How can one small protein hold a surface that changes character every few ångströms? This site offers strands lined with valine, glycine and alanine, where apolar side chains should be at home. Beside them run loops rich in proline, broken up by lysine, aspartate, glutamine and histidine, which call for polarity or charge. A binder has to match each patch without spoiling its neighbor. The target is a carboxypeptidase regulatory-like domain-containing protein from Pirellulaceae, and the binder is a nanobody. Structures and outcomes alike are computed: each effect is a structure prediction model's rating of the interface, and no experiment has confirmed any of them.

Target sequence: MNRIWQSALALSAIACALWCGGCGSSEPPTGQVAGKVTYQGEPVTKGVVTFVNSETGIGASSELDSSGAYRIESVRAGDYQVAIQPPSAPSPEEMAEGAKAEKSPIPAKYHDPQASGLTATVNEGANTADFDVQ

Starting nanobody sequence: QVQLVESGGGLVRTGGSLRLSCAASGSISGKNFVKWYRQAPGLQREWIATIFSGGGTIYASSVEGRFTGSRENEETVYLYLNNLEPEDTAVYYCEVEDYPIEEGYWGQGTQVTVSS

Here is the predicted structure of the unmutated complex.
């Protein structure tokens, strides 16, 4: 009566939990920016919020929604000049679908980031930037 | 009546360069902003650059460091496309926002095709 039980427990689970931190990272820090735009206390629901980095001249923009809110998902950290620009004119394709040009409700000085007097600082992570223009 | 004409598109290989131009025919009121967009087949229009009346420029992050805008005068701007990749294949449009009239004008577009 030969019972040979061979229990080979080969525990070769070498947990290689080496996380290579900081390797190959050259991406600048970024943040998300959200906020609202009002003109004389009323939401600005048409137009584009444009951020221009004061050092690099690189920008980001977002359209305003029906509540006067905007959101930009990835903006390099830094100091920005800001503009509230008119809505873009419809493209020829959009006009063929019935879109019509709309005018900005706010004064023209706010269309140019260098003339608007609006600024923001963007930090890594979440940022809120509200603008109440007059 | 203002008409815009984009030009300078064409077929280039990956890594190639093109110079696009946007020129107005007719009078513009003085100040304007020139915005460049592109649209690939089946995709939404993408803003890529703005050239302000004073010549300052901003760029979308997707083209940062590769595309450069410059203003020749109130009626003509250039967009230099460098280090082109197949993903840059699109029709490129300029739009002029004529400030302070707040009238917008579009060109017909110029095709850029980047082959691998």
């Amino acid at each position: 009566m030969n019972r040979i039980w061979q229990s080979a427990l080969a525990l070769s689970a070498i947990a290689c939990a080496l996380w290579c931190g900081g390797c190959g990272s050259s991406e600048p820090p970024t943040g998300q920016v959200a906020g609202k735009v009002t003109y004389q206390g009323e939401p600005v629901t048409k137009g584009v919020v444009t951020f221009v980095n004061s050092e690099t001249g690189i920008g980001a923009s977002s359209e305003l929604d029906s509540s006067g809110a905007y959101r930009i998902e990835s903006v390099r950290a830094g100091d920005y000049q800001v503009a509230i620009q008119p809505p873009s004119a419809p493209s020829p394709e959009e006009m063929a679908e019935g879109a019509k040009a709309e005018k900005s409700p706010i004064p023209a000085k706010y269309h140019d980031p260098q003339a608007s007097g609006l600024t923001a600082t963007v930090n890594e992570g979440a940022n809120t930037a509200d603008f109440d223009v007059q | 009546q203002v008409q815009l004409v984009e030009s300078g598109g064409g077929l280039v290989r990956t890594g190639g360069s093109l110079r696009l131009s946007c020129a107005a025919s007719g009078s513009i009121s003085g100040k304007n902003f020139v915005k460049w967009y592109r649209q690939a087949p089946g995709l939404q229009r993408e803003w890529i650059a703005t050239i302000f009346s004073g010549g300052g420029t901003i760029y979308a992050s997707s083209v940062e460091g590769r595309f450069t805008g410059s203003r020749e005068n109130e009626e003509t701007v250039y967009l230099y496309l460098n280090n082109l990749e197949p993903e840059d294949t699109a029709v490129y449009y300029c739009e002029v926002e004529d400030y302070p009239i707040e009238e917008g004008y579009w060109g017909q577009g110029t095709q850029v095709t980047v082959s691998s």

Residues are numbered sequentially along each chain shown. In the starting model, the binder's third loop and nearby framework meet the target's proline-rich stretch around Ala89, while its first and second loops cover the strands and the loop near Pro113. This is the first working design.

## Design 1: glutamate 97 to arginine

Q: Binder residue 97 sits in the third loop. What happens when its negative charge becomes a positive one?

A: The substitution is predicted to be harmless, neither better nor worse, and the working design stays as it is. Glu97 rests against the target's Pro86. Arg97 keeps that contact, and its side chain adds hydrogen bonds to the backbone of the target's Pro87 and Glu102. The contacts do not explain why these extra bonds bring no gain.

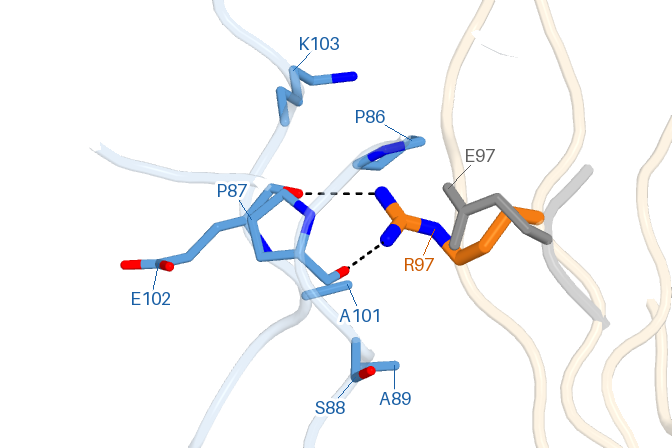
Glutamate 97 to arginine, with the old side chain gray, the new one orange and target residues, including Pro86, Pro87 and Glu102, in blue. Here and below, any dashes link polar atoms that lie close in one sampled model; some don't hold up in repeat predictions, and the text doesn't count them.

## Design 2: phenylalanine 52 to tyrosine

Q: Binder residue 52 lies in the second loop. Can its ring carry an extra hydroxyl?

A: This design underperforms in silico, so the working design is kept. Phe52 lies against the target's Pro113, whereas the model cannot place Tyr52 with confidence. A likely reason is that the polar hydroxyl fits poorly where a plain apolar ring sat.

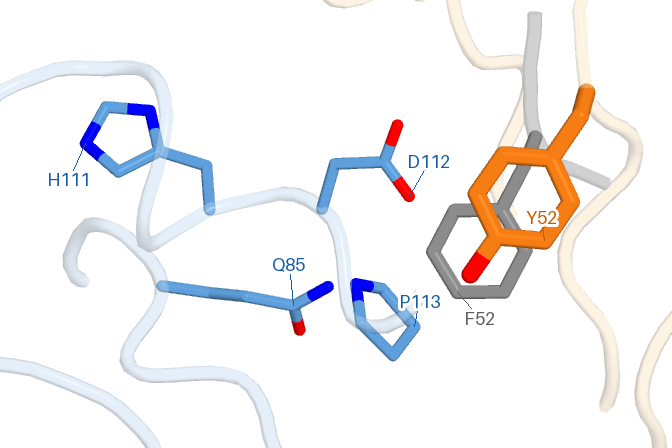
Phenylalanine 52 to tyrosine, near target residues Gln85, His111, Asp112 and Pro113.

## Design 3: isoleucine 58 to arginine

Q: Also in the second loop, binder residue 58 is apolar. What if it becomes long and charged?

A: The substitution is predicted to impair binding and is not carried forward. Ile58 nestles against the target's Val52 and Gly59; Arg58 has no position the model trusts. Presumably a positive charge is poorly suited to such an apolar patch.

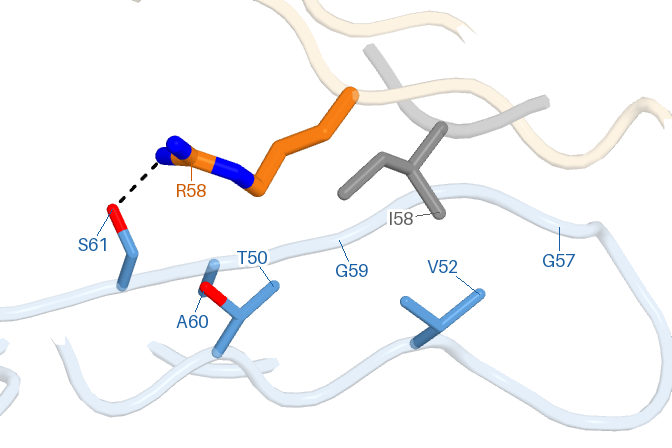
Isoleucine 58 to arginine, near target residues Val52, Gly57 and Gly59.

## Design 4: threonine 57 to serine

Q: Threonine and serine differ by one methyl group. Does that matter at binder position 57, in the second loop?

A: Apparently not: the design performs on a par with the working design in silico, and the latter stays. Thr57 only grazes the target's Gly57, and Ser57 touches Gly57 and Ile58 just as lightly. Elsewhere, the binder's Glu95 gains a hydrogen bond to the target's Ser88. A methyl group at the fringe of the contact probably has little to contribute.

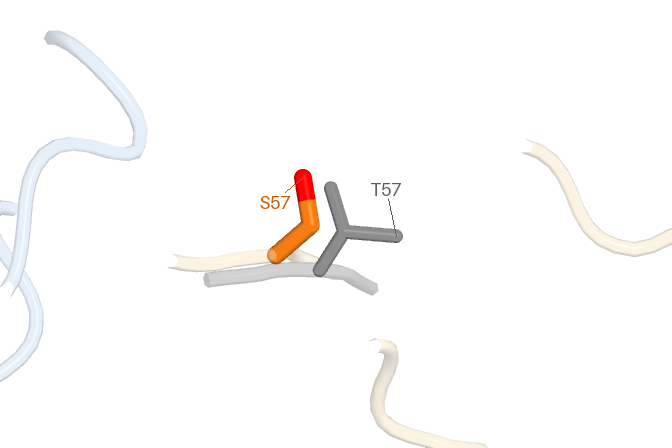
Threonine 57 to serine, with no target residue close enough to be drawn.

## Design 5: phenylalanine 33 to leucine, phenylalanine 52 to tyrosine

Q: Residue 33 belongs to the binder's first loop. What if it trades its ring for leucine while residue 52 becomes tyrosine?

A: Together the substitutions are predicted to be harmful, and neither is adopted. Phe33 leans on the target's His111 and Asp112, and Phe52 on Pro113; both replacements lack a reliable position. Tyrosine 52 already loses ground alone in design 2, so leucine's share remains unknown.

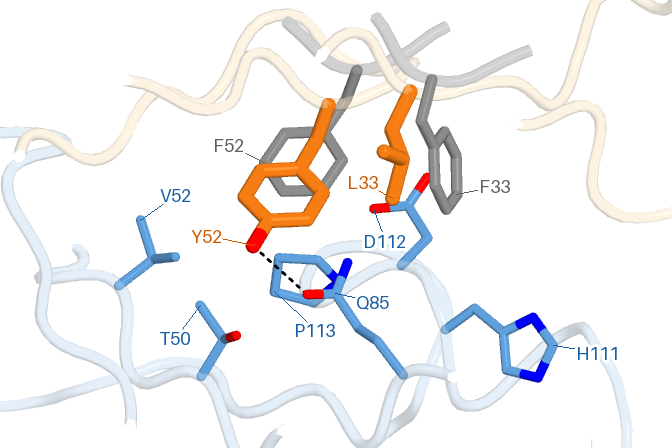
Phenylalanine 33 to leucine and phenylalanine 52 to tyrosine, near target residues His111, Asp112 and Pro113.

## Design 6: phenylalanine 52 to isoleucine

Q: If a hydroxyl is left out and the side chain stays apolar, must residue 52 be aromatic?

A: Isoleucine underperforms in silico, and the working design stands. The contact between Phe52 and the target's Pro113 gives way to a side chain of uncertain position. Isoleucine is apolar but lacks the flat ring, which may be what proline favors here.

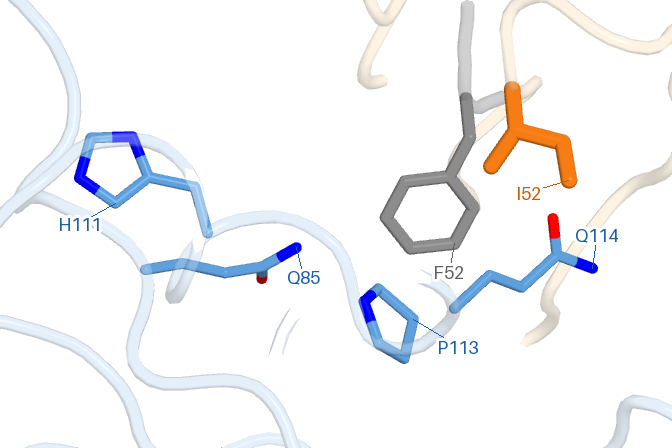
Phenylalanine 52 to isoleucine, near target residues Gln85, His111, Pro113 and Gln114.

## Design 7: phenylalanine 33 to serine, glycine 54 to serine

Q: What do two small hydroxyl side chains do, one in the first loop and one in the second?

A: The pair is predicted to impair binding, so the working design remains. Phe33 touches the target's His111 and Asp112, while Gly54 has no lasting contact. Neither serine settles into a trusted position. Nothing here tells the two substitutions apart.

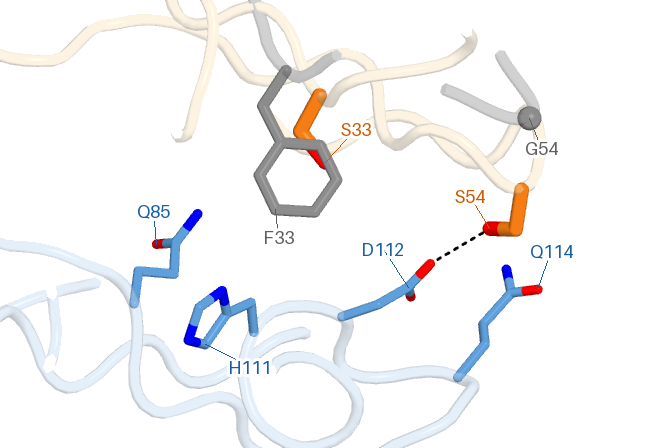
Phenylalanine 33 to serine and glycine 54 to serine, near target residues Gln85, His111, Asp112 and Gln114.

## Design 8: glycine 56 to leucine

Q: Glycine 56, in the second loop, has no side chain to offer. What would leucine do there?

A: It outperforms the working design in silico and replaces it. Where Gly56 has no steady contact, Leu56 rests against the target's Ser54 and Gln114. Glu95 also gains a hydrogen bond to Ser88, while Phe33 loses touch with His111. Leucine probably helps by covering surface that glycine leaves bare.

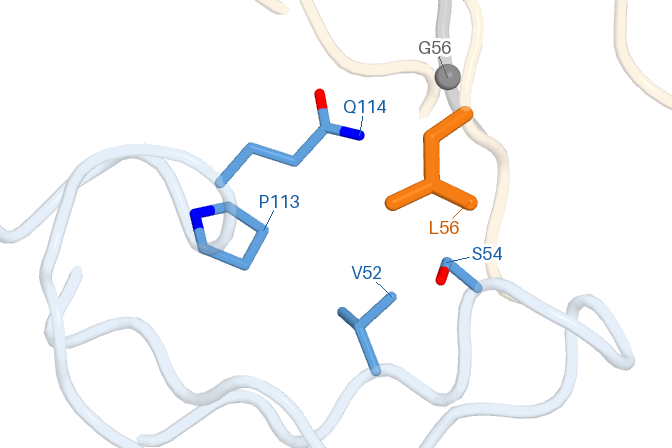
Glycine 56 to leucine, near target residues Val52, Ser54, Pro113 and Gln114.

## Design 9: lysine 35 to arginine, tyrosine 59 to leucine

Q: One substitution keeps a positive charge in the first loop; the other removes an aromatic ring from the second. What is the sum?

A: No real change: the pair is predicted to be harmless, and the working design is retained. Lys35 brushes the target's Gln85, Pro86 and Ser88, whereas the side chain of Arg35 hydrogen-bonds to the backbone of Pro86. Tyr59 skims Gly57 and Gly59; Leu59 pairs with Gly57, backbone to backbone. Whether one substitution offsets the other cannot be read from the pair.

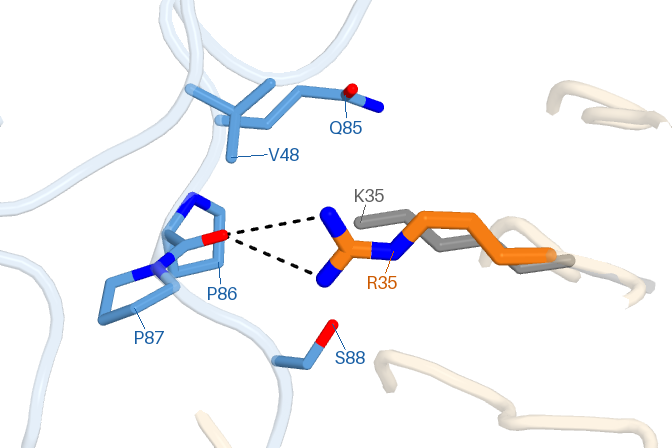
Lysine 35 to arginine, near target residues Gln85, Pro86, Pro87 and Ser88.

## Design 10: phenylalanine 52 to glutamine

Q: Could residue 52 work through polarity instead, as an amide?

A: Glutamine is predicted to be very harmful, and the working design is unchanged. Phe52 now touches both Val52 and Pro113 of the target, and Gln52 finds no dependable position. A polar amide is likely a poor stand-in for a ring between two apolar residues.

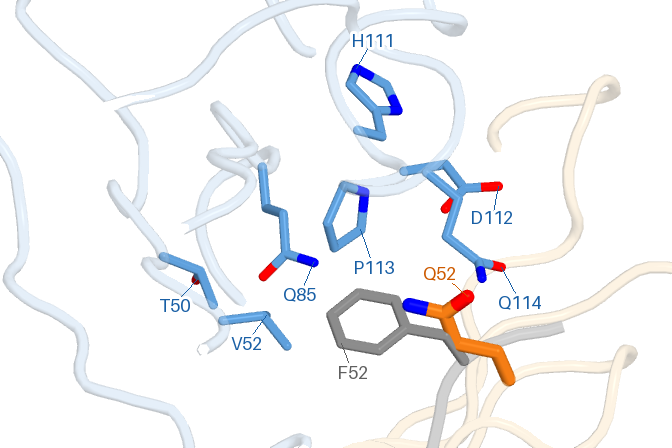
Phenylalanine 52 to glutamine, near target residues Val52, Gln85, Pro113 and Gln114.

## Design 11: phenylalanine 52 to valine

Q: And a compact apolar side chain at the same place?

A: Valine underperforms by a wide margin in silico and is set aside. The contacts with the target's Val52 and Pro113 are again replaced by an uncertain placement. Valine is apolar but small, so it probably covers too little.

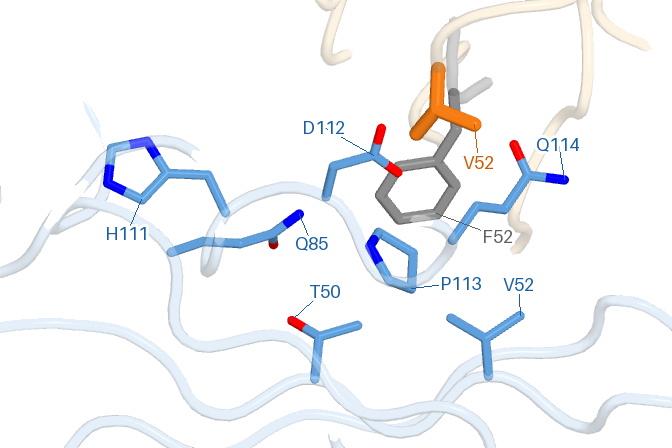
Phenylalanine 52 to valine, near target residues Val52, Asp112, Pro113 and Gln114.

## Design 12: isoleucine 58 to alanine, glutamate 102 to glycine

Q: Both substitutions trim the binder, one in the second loop and one in the third. What does less side chain do?

A: The pair is predicted to improve binding and enters the working design. Ala58 keeps the contact with the target's Val52 but gives up Gly59. The binder's Glu102 merely skims Lys103, Ser104 and His111, and Gly102 has no steady contact. Elsewhere, Phe33 exchanges Gln85 for His111, and the side chain of Tyr99 hydrogen-bonds to the backbone of Ala108. Which substitution helps is not resolved.

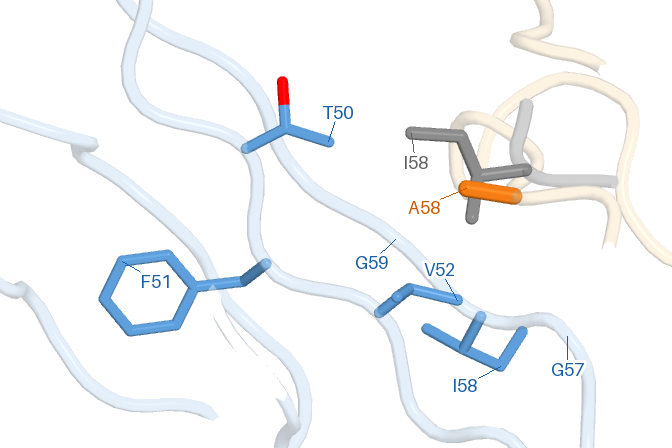
Isoleucine 58 to alanine, near target residues Val52, Gly57, Ile58 and Gly59.

## Design 13: phenylalanine 52 to methionine, tyrosine 59 to lysine

Q: Methionine is long, flexible and apolar. Can it serve at residue 52 while lysine takes residue 59?

A: Together they are predicted to be strongly harmful, and the working design stays. Phe52 loses its hold on the target's Pro113, as Met52 makes no steady contact. Lys59 keeps the backbone hydrogen bonds with Gly57 and Gly59 but not tyrosine's packing against Gly57. Some polar contacts appear elsewhere and others vanish, including Glu95 to Ser88. The blame cannot be divided with certainty.

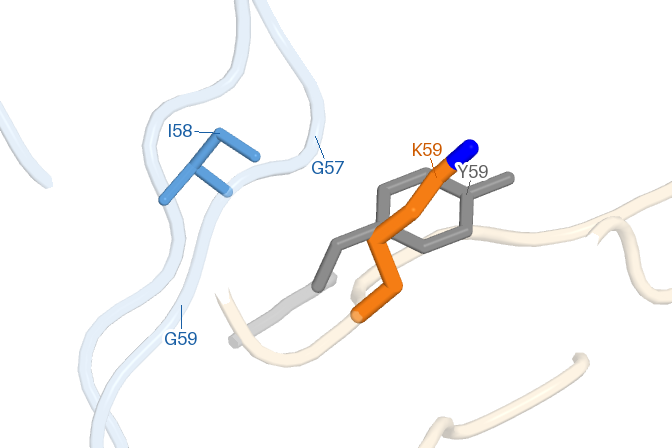
Tyrosine 59 to lysine, near target residues Gly57, Ile58 and Gly59.

## Design 14: phenylalanine 33 to serine

Q: Serine 33 appears in design 7 with a partner. How does it behave alone, in the present working design?

A: It outperforms in silico and is carried forward. Phe33 leaves His111 and Asp112, and Ser33 hydrogen-bonds to the target's Gln85. Phe52 now also reaches Ala83, the backbone of Gly54 bonds to Asp112, and Glu64 forms a salt bridge with Arg76. In exchange, side-chain bonds from Tyr99 to the backbone of Ala108 and from Trp106 to that of Ala89 are lost. A small polar residue plausibly suits the polar Gln85.

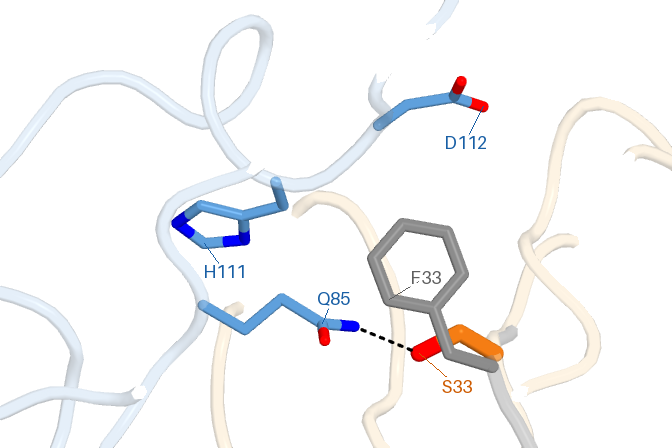
Phenylalanine 33 to serine, near target residues Gln85, His111 and Asp112.

## Design 15: asparagine 32 to phenylalanine, glycine 54 to serine

Q: What if a ring enters the first loop next door, and serine returns at residue 54?

A: The pair is predicted to be harmful and is not adopted. Neither Asn32 nor Phe32 has a steady contact. Ser54 keeps glycine's backbone bond to Asp112, and its side chain bonds to Asp112 and Gln114. The binder's Arg45 also gains a salt bridge with the target's Glu63. With more contacts yet a poorer result, the contacts do not explain the outcome.

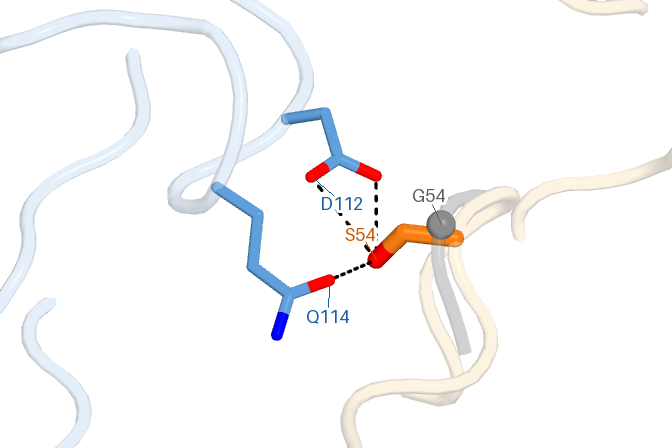
Glycine 54 to serine, near target residues Asp112 and Gln114.

## The design that leads

Design 14 is the overall best, and is predicted to be far better than the start. It carries serine 33, leucine 56, alanine 58 and glycine 102.

Final nanobody sequence: QVQLVESGGGLVRTGGSLRLSCAASGSISGKNSVKWYRQAPGLQREWIATIFSGGLTAYASSVEGRFTGSRENEETVYLYLNNLEPEDTAVYYCEVEDYPIGEGYWGQGTQVTVSS

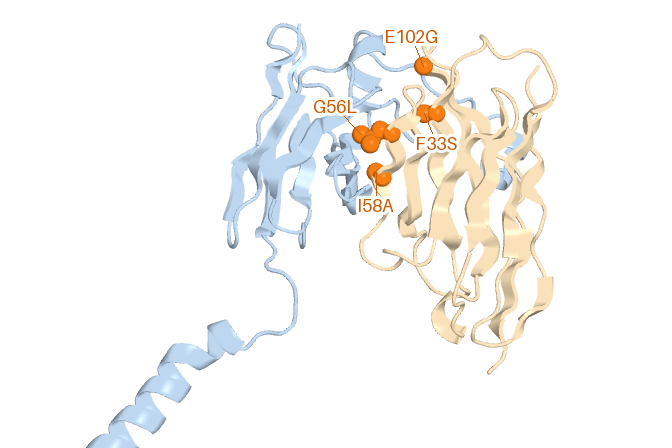
The whole final complex, with the target pale blue, the binder pale orange and the side chains that differ from the start shown as orange spheres.

## What this target wants from a binder

The predictions favor phenylalanine at binder residue 52, set among the target's Thr50, Ala83, Gln85 and Pro113. Tyrosine, isoleucine, glutamine and valine each lose there alone, and methionine loses in company. Large, apolar and aromatic is the safest reading.

Around it, they favor leucine at residue 56, over Val52, Ser54, Pro113 and Gln114. At residue 58, beside Val52, a small apolar side chain looks suitable, though alanine was tested only with glycine 102; arginine is best avoided. Serine at residue 33 suits Gln85 in the later design, though it fails earlier alongside serine 54. Glycine is the cautious choice at residue 54, since both designs with serine there lose, each with a partner.

Residues 57 and 97 tolerate the single substitutions tried. Glu64 facing Arg76, Glu95 at Ser88 and Ala89, and Trp106 against Ser91 and Pro92 complete the modelled interface, but none of the three was varied, so their importance remains an open question.